Researcher: How does a nanobody grip a helical surface where small nonpolar patches lie among charged side chains, beside a loop with exposed backbone? That is the problem posed by this site on the UPF0235 protein Mmar10_0052, from Alphaproteobacteria.

The target sequence is: MISVSSDAIAVQVRLAPGASRDCLAGSQADAAERHYLVARVRAIPEKGKANAALIALLARQLGIPKRDIDVIRGATSRMKTVRISANGPEQDRIVAQLEAFADERTPD

The starting nanobody is: EVQLVESGGGLVQPGRSLTLSCAASGFISDIAFLGWYRQAPGKQRELVAAIWGERTKYADSVKGRFTISRDNAKNSIYLQMNSLRPEDTALYYCAAAMYYDRNFYWGQGTQVTVSS

Predicted complex (target, then binder):
Amino acid sequence: MISVSSDAIAVQVRLAPGASRDCLAGSQADAAERHYLVARVRAIPEKGKANAALIALLARQLGIPKRDIDVIRGATSRMKTVRISANGPEQDRIVAQLEAFADERTPD
Amino acid sequence: EVQLVESGGGLVQPGRSLTLSCAASGFISDIAFLGWYRQAPGKQRELVAAIWGERTKYADSVKGRFTISRDNAKNSIYLQMNSLRPEDTALYYCAAAMYYDRNFYWGQGTQVTVSS
Repeated sequence: MISVSSDAIAVQVRLAPGASRDCLAGSQADAAERHYLVARVRAIPEKGKANAALIALLARQLGIPKRDIDVIRGATSRMKTVRISANGPEQDRIVAQLEAFADERTPD
Repeated sequence: EVQLVESGGGLVQPGRSLTLSCAASGFISDIAFLGWYRQAPGKQRELVAAIWGERTKYADSVKGRFTISRDNAKNSIYLQMNSLRPEDTALYYCAAAMYYDRNFYWGQGTQVTVSS
């Protein structure tokens, strides 16, 4: 679900567009036991709008600038890889925050 | 800009307890993260405990022994360290990140030495 390199964090996200609100909603596993952070956004799945809303949601929840967050894989898919630019102690804090969000209530 | 000042470090015997304090001053209304890091000689600085909003997170090596807490009225965080071990010996740093600020603010550190 979360991987760390020297200058970035990659997180696997399952995006639910067209939701009633923007929120992080815990984690889910697929049939292969791969874990995904669940994100819900109100934005419709129209060219770039859902991805922009996902970036804005993550920026707000982690307290980091939008420019440090990119969707690097799955731009047109519900299953996305998000890259967060960070190094050193900032990576440690962001990983801790993402893990806490992933441990919260899973969606029904 | 935020300034952080740690206190409460010292020399203690194994099995004893210490409480570290970190007072924040300056403009702190938008804190996104508060935490304790430590650095032992010859090692990299590591996150020990963190608090943001109503959430906490701990390093596995300190779970069940250390507790982070926050006093918003005093703009302070604390680290209660119980059952101290020689491997907890380190320079302990308070750290803060503000919302949307790329700067990571550090205190100067307080030394904790656990020796038998």

Modeller: It has to cover those patches while accommodating the charges around them. All the structures and changes in binding discussed here are predicted, not measured. Numbering runs sequentially along each chain, with no antibody scheme, and mutations are always in the binder.

Researcher: The first round is F33E, in CDR1, where the phenylalanine lies against target R93 and Q97. What does an acid do there?

Modeller: Predicted binding is greatly reduced, and no reliable complex emerges. Glutamate could in principle pair with R93, but the ring's broad contact with those long side chains probably matters more.

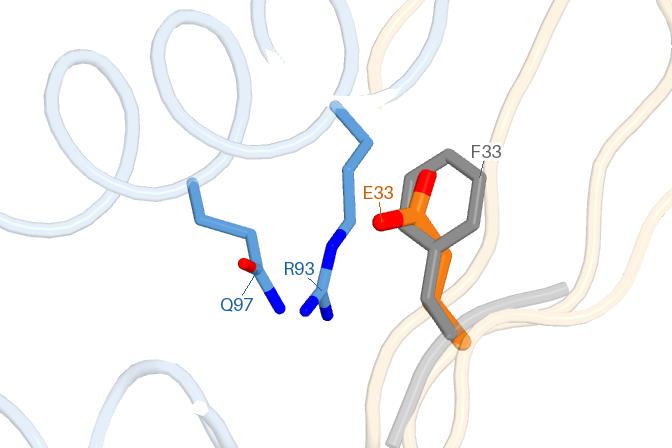
F33E overlaid on the earlier pose near target R93 and Q97, with the old side chain gray, the new one orange and target residues blue. Each close-up shows one of several predicted models, with close polar atoms joined by dashes; the text goes by what most predictions agree on, which may be fewer bonds.

Researcher: What about Y100N, in CDR3? The tyrosine touches target A59 and I64, and its backbone hydrogen-bonds to that of G63.

Modeller: Predicted binding is essentially unchanged, so the start remains the running best. N100 makes no consistent contact with the target, and the contacts do not explain why that loss is tolerated.

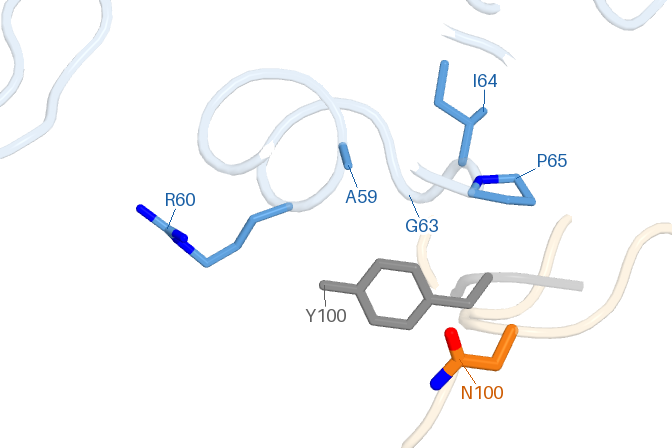
Y100N beside target A59, G63 and I64.

Researcher: W52R/Y100I changes that tyrosine along with the CDR2 tryptophan, which rests on target Q97 and A100. How does it fare?

Modeller: It is far less likely to bind, by the model, and has no dependable placement. Removing both aromatic surfaces may cost too much packing, though neither mutation can be blamed alone.

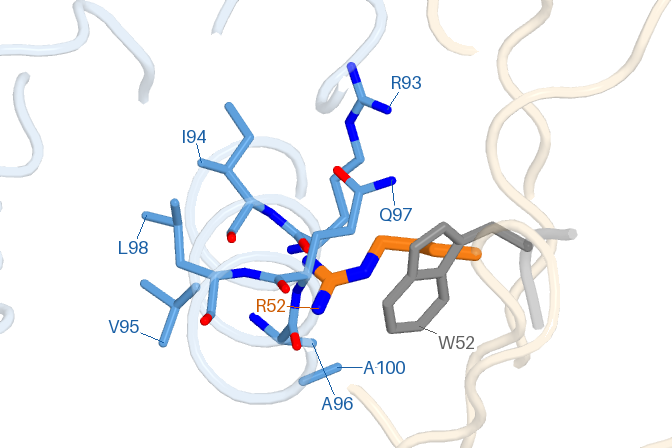
W52R overlaid on the earlier pose, near target A96, Q97 and A100.

Researcher: Next is K57Y/R102P. K57 in CDR2 touches target A96 and forms a salt bridge with E99. R102 in CDR3 touches target P65 and pairs with D68, close to the positive R67.

Modeller: Predicted binding is greatly improved, and this becomes the running best. Y57 lies on target A96, while P102 only grazes E90. Binder Y37 gains contact with target D92 and binder Y100 with target P65, as binder Y99 eases away from target G63. Proline may relieve repulsion from R67 and stiffen CDR3, and tyrosine may cover the helix better than lysine, but their contributions cannot be separated.

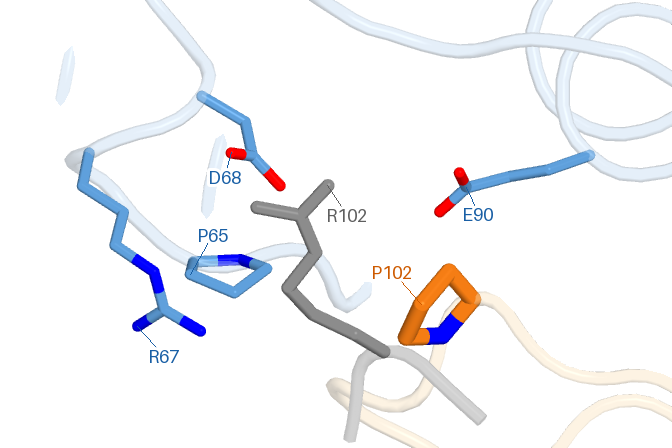
R102P among target P65, R67, D68 and E90.

Researcher: With both carried forward, what does F33L/Y57I do? It replaces the ring on target R93 and Q97 and the ring on target A96.

Modeller: The modelled interface deteriorates sharply, and the binder shifts. L33 keeps only R93, while I57 touches A96 and Q97. Binder Y37, W52 and Y100 lose target D92, A100 and P65, respectively. The smaller, branched side chains may fail to seat the binder as the flat rings do.

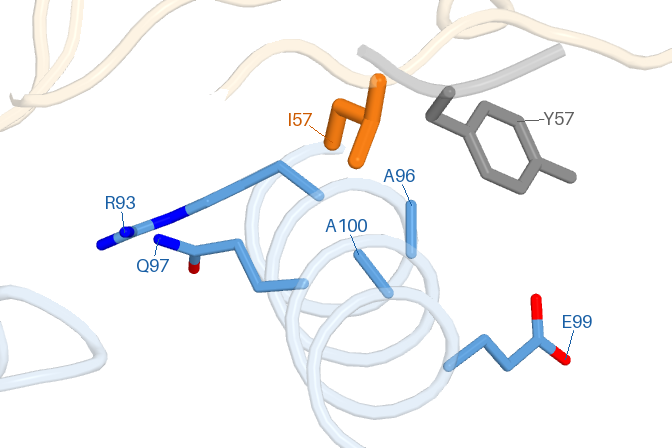
Y57I beside target A96, Q97 and E99.

Researcher: W52Y/Y100F keeps both positions aromatic. In the running best, W52 covers target A96, Q97 and A100, and Y100 lies along target G63, I64 and P65.

Modeller: Predicted binding is greatly reduced, with no trustworthy pose. Aromatic character alone seems insufficient: the tryptophan's size, the tyrosine's hydroxyl or both may matter.

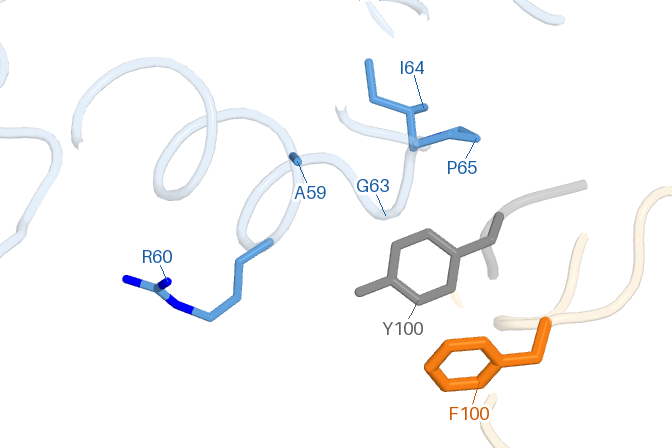
Y100F overlaid on the earlier pose, near target G63, I64 and P65.

Researcher: And F33Y/A97E? F33 sits against target R93 and Q97, while binder A97, in CDR3, just brushes that arginine.

Modeller: The model makes this variant much less likely to bind and cannot place it with confidence. Both mutations add bulk and polarity near R93, where there may be too little room, even for an opposite charge.

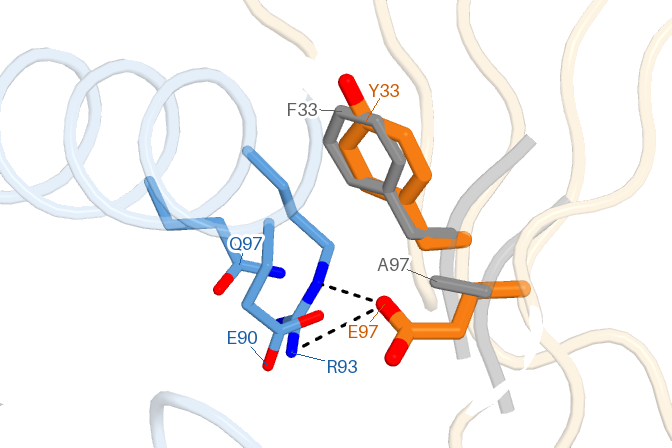
F33Y/A97E with target E90, R93 and Q97.

Researcher: A32D/P102I changes residues in light contact, A32 in CDR1 with target Q97 and P102 with target E90. What follows?

Modeller: Predicted binding is reduced. D32 forms a salt bridge with target R93, and I102 reaches target I64, A86, E90 and I94. Binder Y99 and Y100 gain contacts around target R60, but Y100 loses target P65 and binder Y37 loses target D92. The new contacts do not explain the result, though stripping water from the aspartate or losing proline's rigidity could outweigh them.

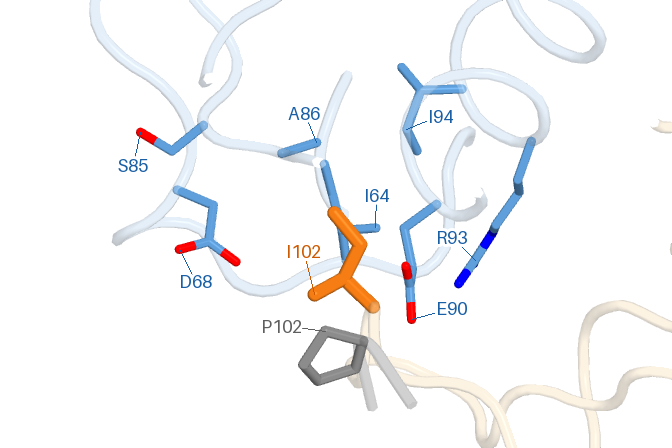
P102I among target I64, A86, E90 and I94.

Researcher: Y57F takes the hydroxyl off the ring lying on target A96. Does that matter?

Modeller: Predicted binding is about unchanged, and the running best keeps Y57. Phenylalanine covers A96 too, suggesting that the hydroxyl contributes little.

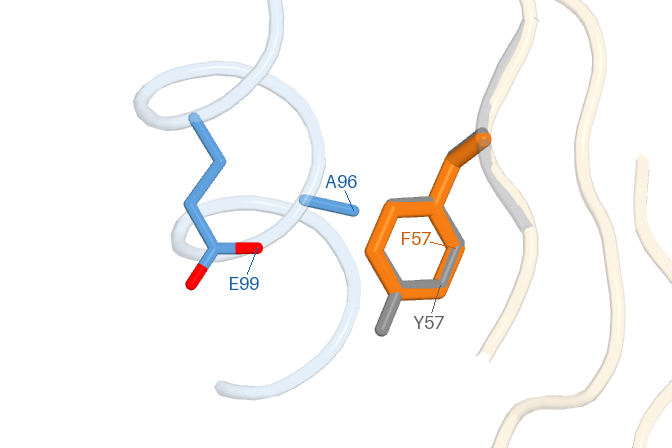
Y57F beside target A96 and E99.

Researcher: What of Y100R/P102H? Y100 follows the target loop from G63 to P65, and P102 skims target E90.

Modeller: The modelled interface deteriorates markedly. H102 reaches target I64 and P65, and binder Y99 settles on G63, but R100 finds no lasting contact and binder Y37 loses target D92. Histidine apparently cannot make up for what the original pair provides.

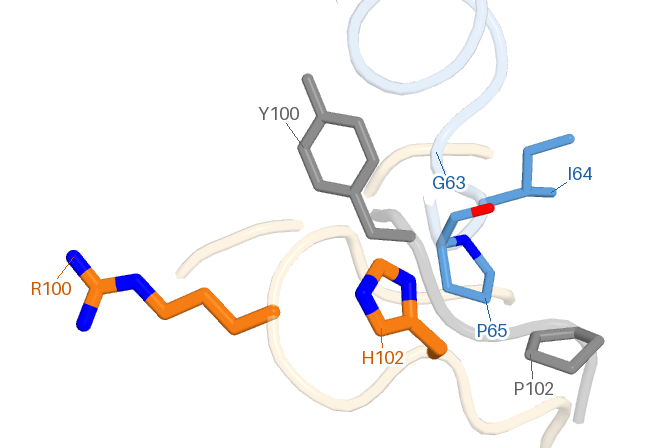
Y100R/P102H near target G63, I64 and P65, with the old binder overlaid on the new pose.

Researcher: A32S adds a hydroxyl to the alanine at the edge of target Q97. What is the effect?

Modeller: It leaves predicted binding effectively unchanged and is not carried forward. Serine has no steady partner on the target, so exchanging these small side chains probably gains and loses little.

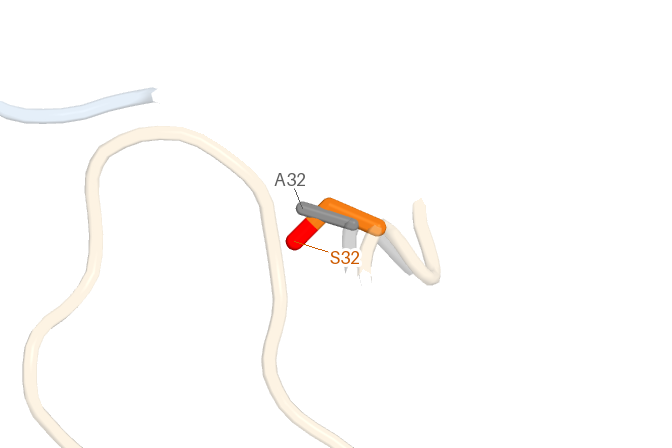
Close-up of A32S in the binder.

Researcher: Y99K/Y100F alters neighbouring CDR3 tyrosines. Y99 lightly touches target G63, and Y100 hydrogen-bonds to its backbone while lying along the loop.

Modeller: By the model, this pair is far less likely to bind, and no convincing complex forms. Phenylalanine could still make a backbone hydrogen bond, so the cause may be its missing hydroxyl, the lysine replacing a ring, or both.

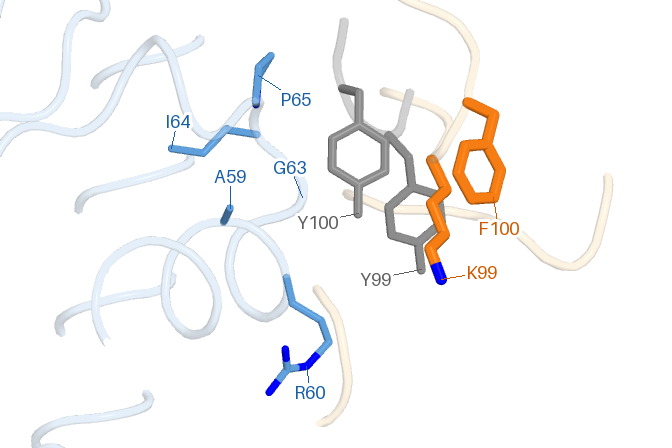
Y99K/Y100F overlaid on the earlier pose, near target R60, G63 and I64.

Researcher: How does Y100S do alone, with a short polar group replacing the ring on target G63, I64 and P65?

Modeller: Predicted binding is greatly reduced. S100 has no stable contact, and although binder Y99 gains target G63, binder Y37 and F104 lose target D92 and E90. The tyrosine seems to steady the interface well beyond its own patch.

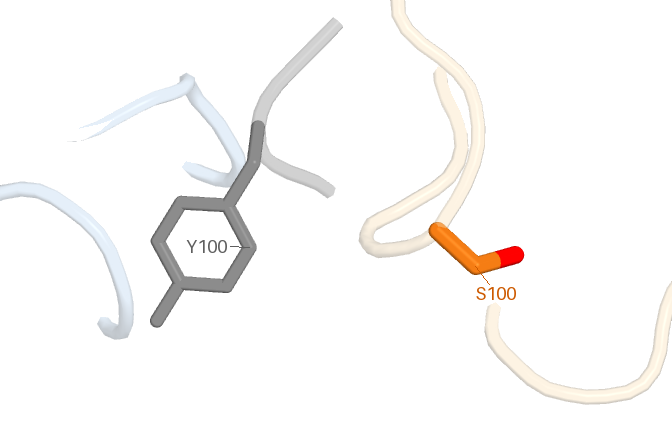
Y100S, with the old binder overlaid on the new pose.

Researcher: F33I/Y100I puts isoleucine in place of the rings on target R93 and on the G63 loop. What happens?

Modeller: There is a large reduction in predicted binding, and the pose is unresolved. Isoleucine is nonpolar, but its branched shape probably cannot stand in for a flat ring at one or both positions.

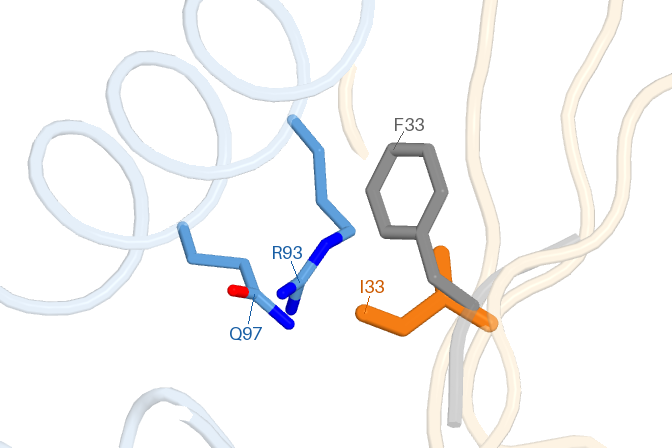
F33I overlaid on the earlier pose, near target R93 and Q97.

Researcher: And F33E/Y100L, at those same contacts with the target's helix and loop?

Modeller: This too is much less likely to bind, by the model, with no reliable placement. F33E alone has that effect on the starting design, so it may be sufficient here, and leucine's share is unknown.

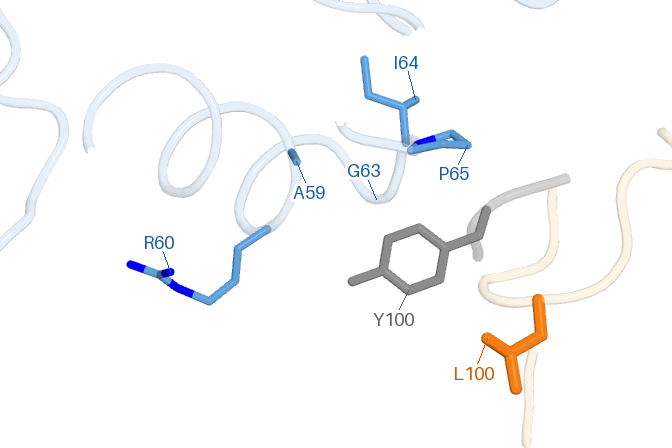
Y100L overlaid on the earlier pose, near target G63, I64 and P65.

Researcher: Y100N now comes on top of K57Y/R102P, where the tyrosine touches target G63, I64 and P65. How does it compare?

Modeller: Here predicted binding is greatly reduced. N100 again lacks a consistent contact, and the changes elsewhere match those with serine. The start tolerates this very mutation, so the tyrosine's value depends on its surroundings. Perhaps R102 gives CDR3 another hold through target D68, and without it the loop relies on Y100.

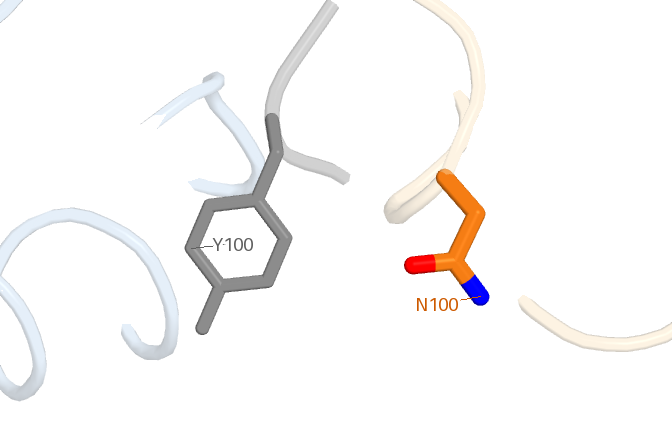
Y100N, with the old binder overlaid on the new pose.

Researcher: What does Y57F/Y100Q do to the design, changing the tyrosines on target A96 and on the G63 loop?

Modeller: The modelled interface deteriorates severely. F57 stays on A96, but Q100 makes no lasting contact, and binder F104 loses target E90. Since Y57F alone is neutral, glutamine is the likelier cause.

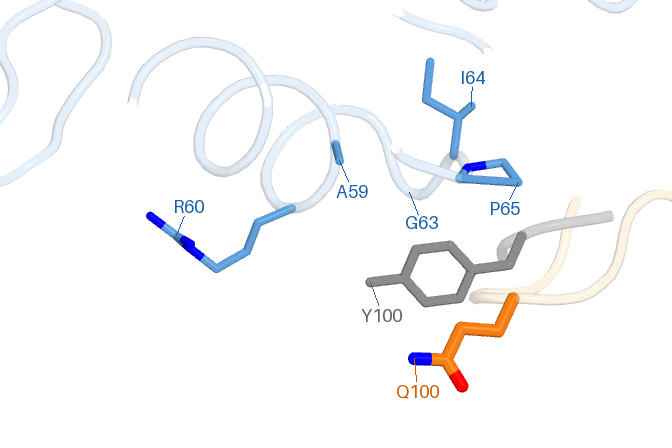
Y100Q beside target G63, I64 and P65.

Researcher: Then Y100Q by itself, replacing only the ring on that target loop?

Modeller: Predicted binding is again greatly reduced, so this mutation is sufficient. Q100 does not engage the target, and binder Y37 and F104 lose target D92 and E90. A backbone hydrogen bond from binder A32 to target Q97 and contact between binder Y99 and target G63 appear, but seemingly cannot replace the ring's packing.

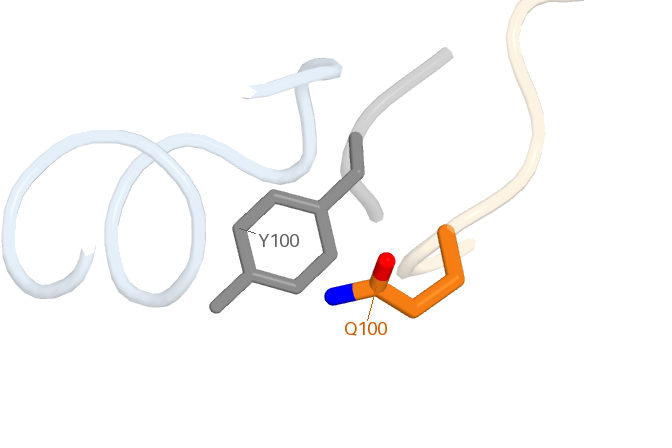
Y100Q, with the old binder overlaid on the new pose.

Researcher: A32W puts a large aromatic side chain where alanine scarcely reaches target Q97. How does that fare?

Modeller: Predicted binding is improved, making this the running best. W32 lies against target L62, G63 and Q97. Binder Y99 now rests on G63 and hydrogen-bonds to the backbone of target R60, while binder Y100 gives up target P65. Tryptophan probably spans a gap between the helix and the loop that alanine, serine and aspartate are too short to fill.

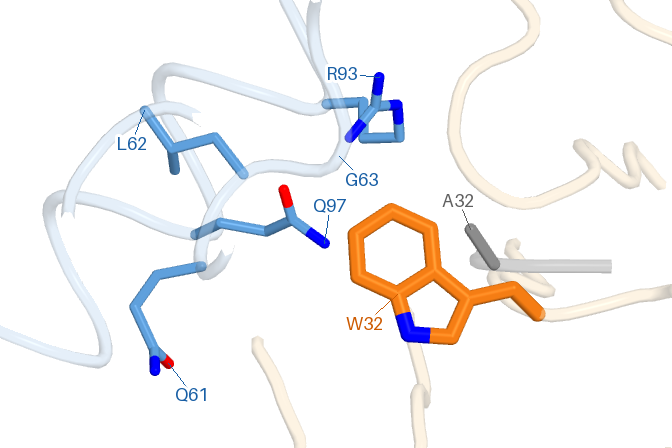
A32W among target L62, G63 and Q97.

Researcher: Which design ranks best overall?

Modeller: The one carrying A32W/K57Y/R102P. Its predicted binding is greatly improved over the start, and its interface is modelled with confidence.

Its sequence is: EVQLVESGGGLVQPGRSLTLSCAASGFISDIWFLGWYRQAPGKQRELVAAIWGERTYYADSVKGRFTISRDNAKNSIYLQMNSLRPEDTALYYCAAAMYYDPNFYWGQGTQVTVSS

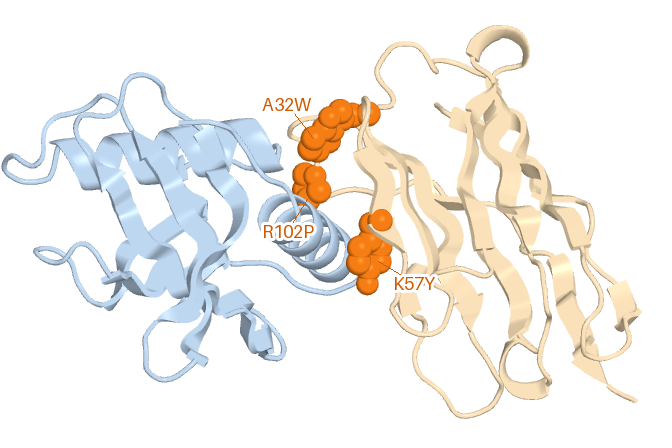
The whole final complex, with the target pale blue, the binder pale orange and the side chains that differ from the start as orange spheres.

Researcher: So what does this target want from a binder?

Modeller: The predictions favor broad aromatic cover of the helix: F33 on target R93 and Q97, W52 on target Q97 and A100, and tyrosine or phenylalanine at binder position 57 over target A96. At the target's G63 loop, they favor W32 bridging from the helix and Y100 supplying a ring and a backbone hydrogen bond, with Y99 alongside. Proline at binder position 102 is favored together with Y57, though its own share is unresolved.

Binder Y37, L47, F104 and W106 cover the target from P89 to R93, and binder R55 pairs with target E104, but no round tests those positions.

The predictions argue against glutamate at binder position 33 and, once Y57 and P102 are present, against serine, asparagine or glutamine at 100. Other replacements of F33, W52 and Y100 also fare poorly, though only paired mutations show it. No variant that adds an acid near target R93 improves predicted binding, so the model favors covering that arginine with a ring over trying to match its charge.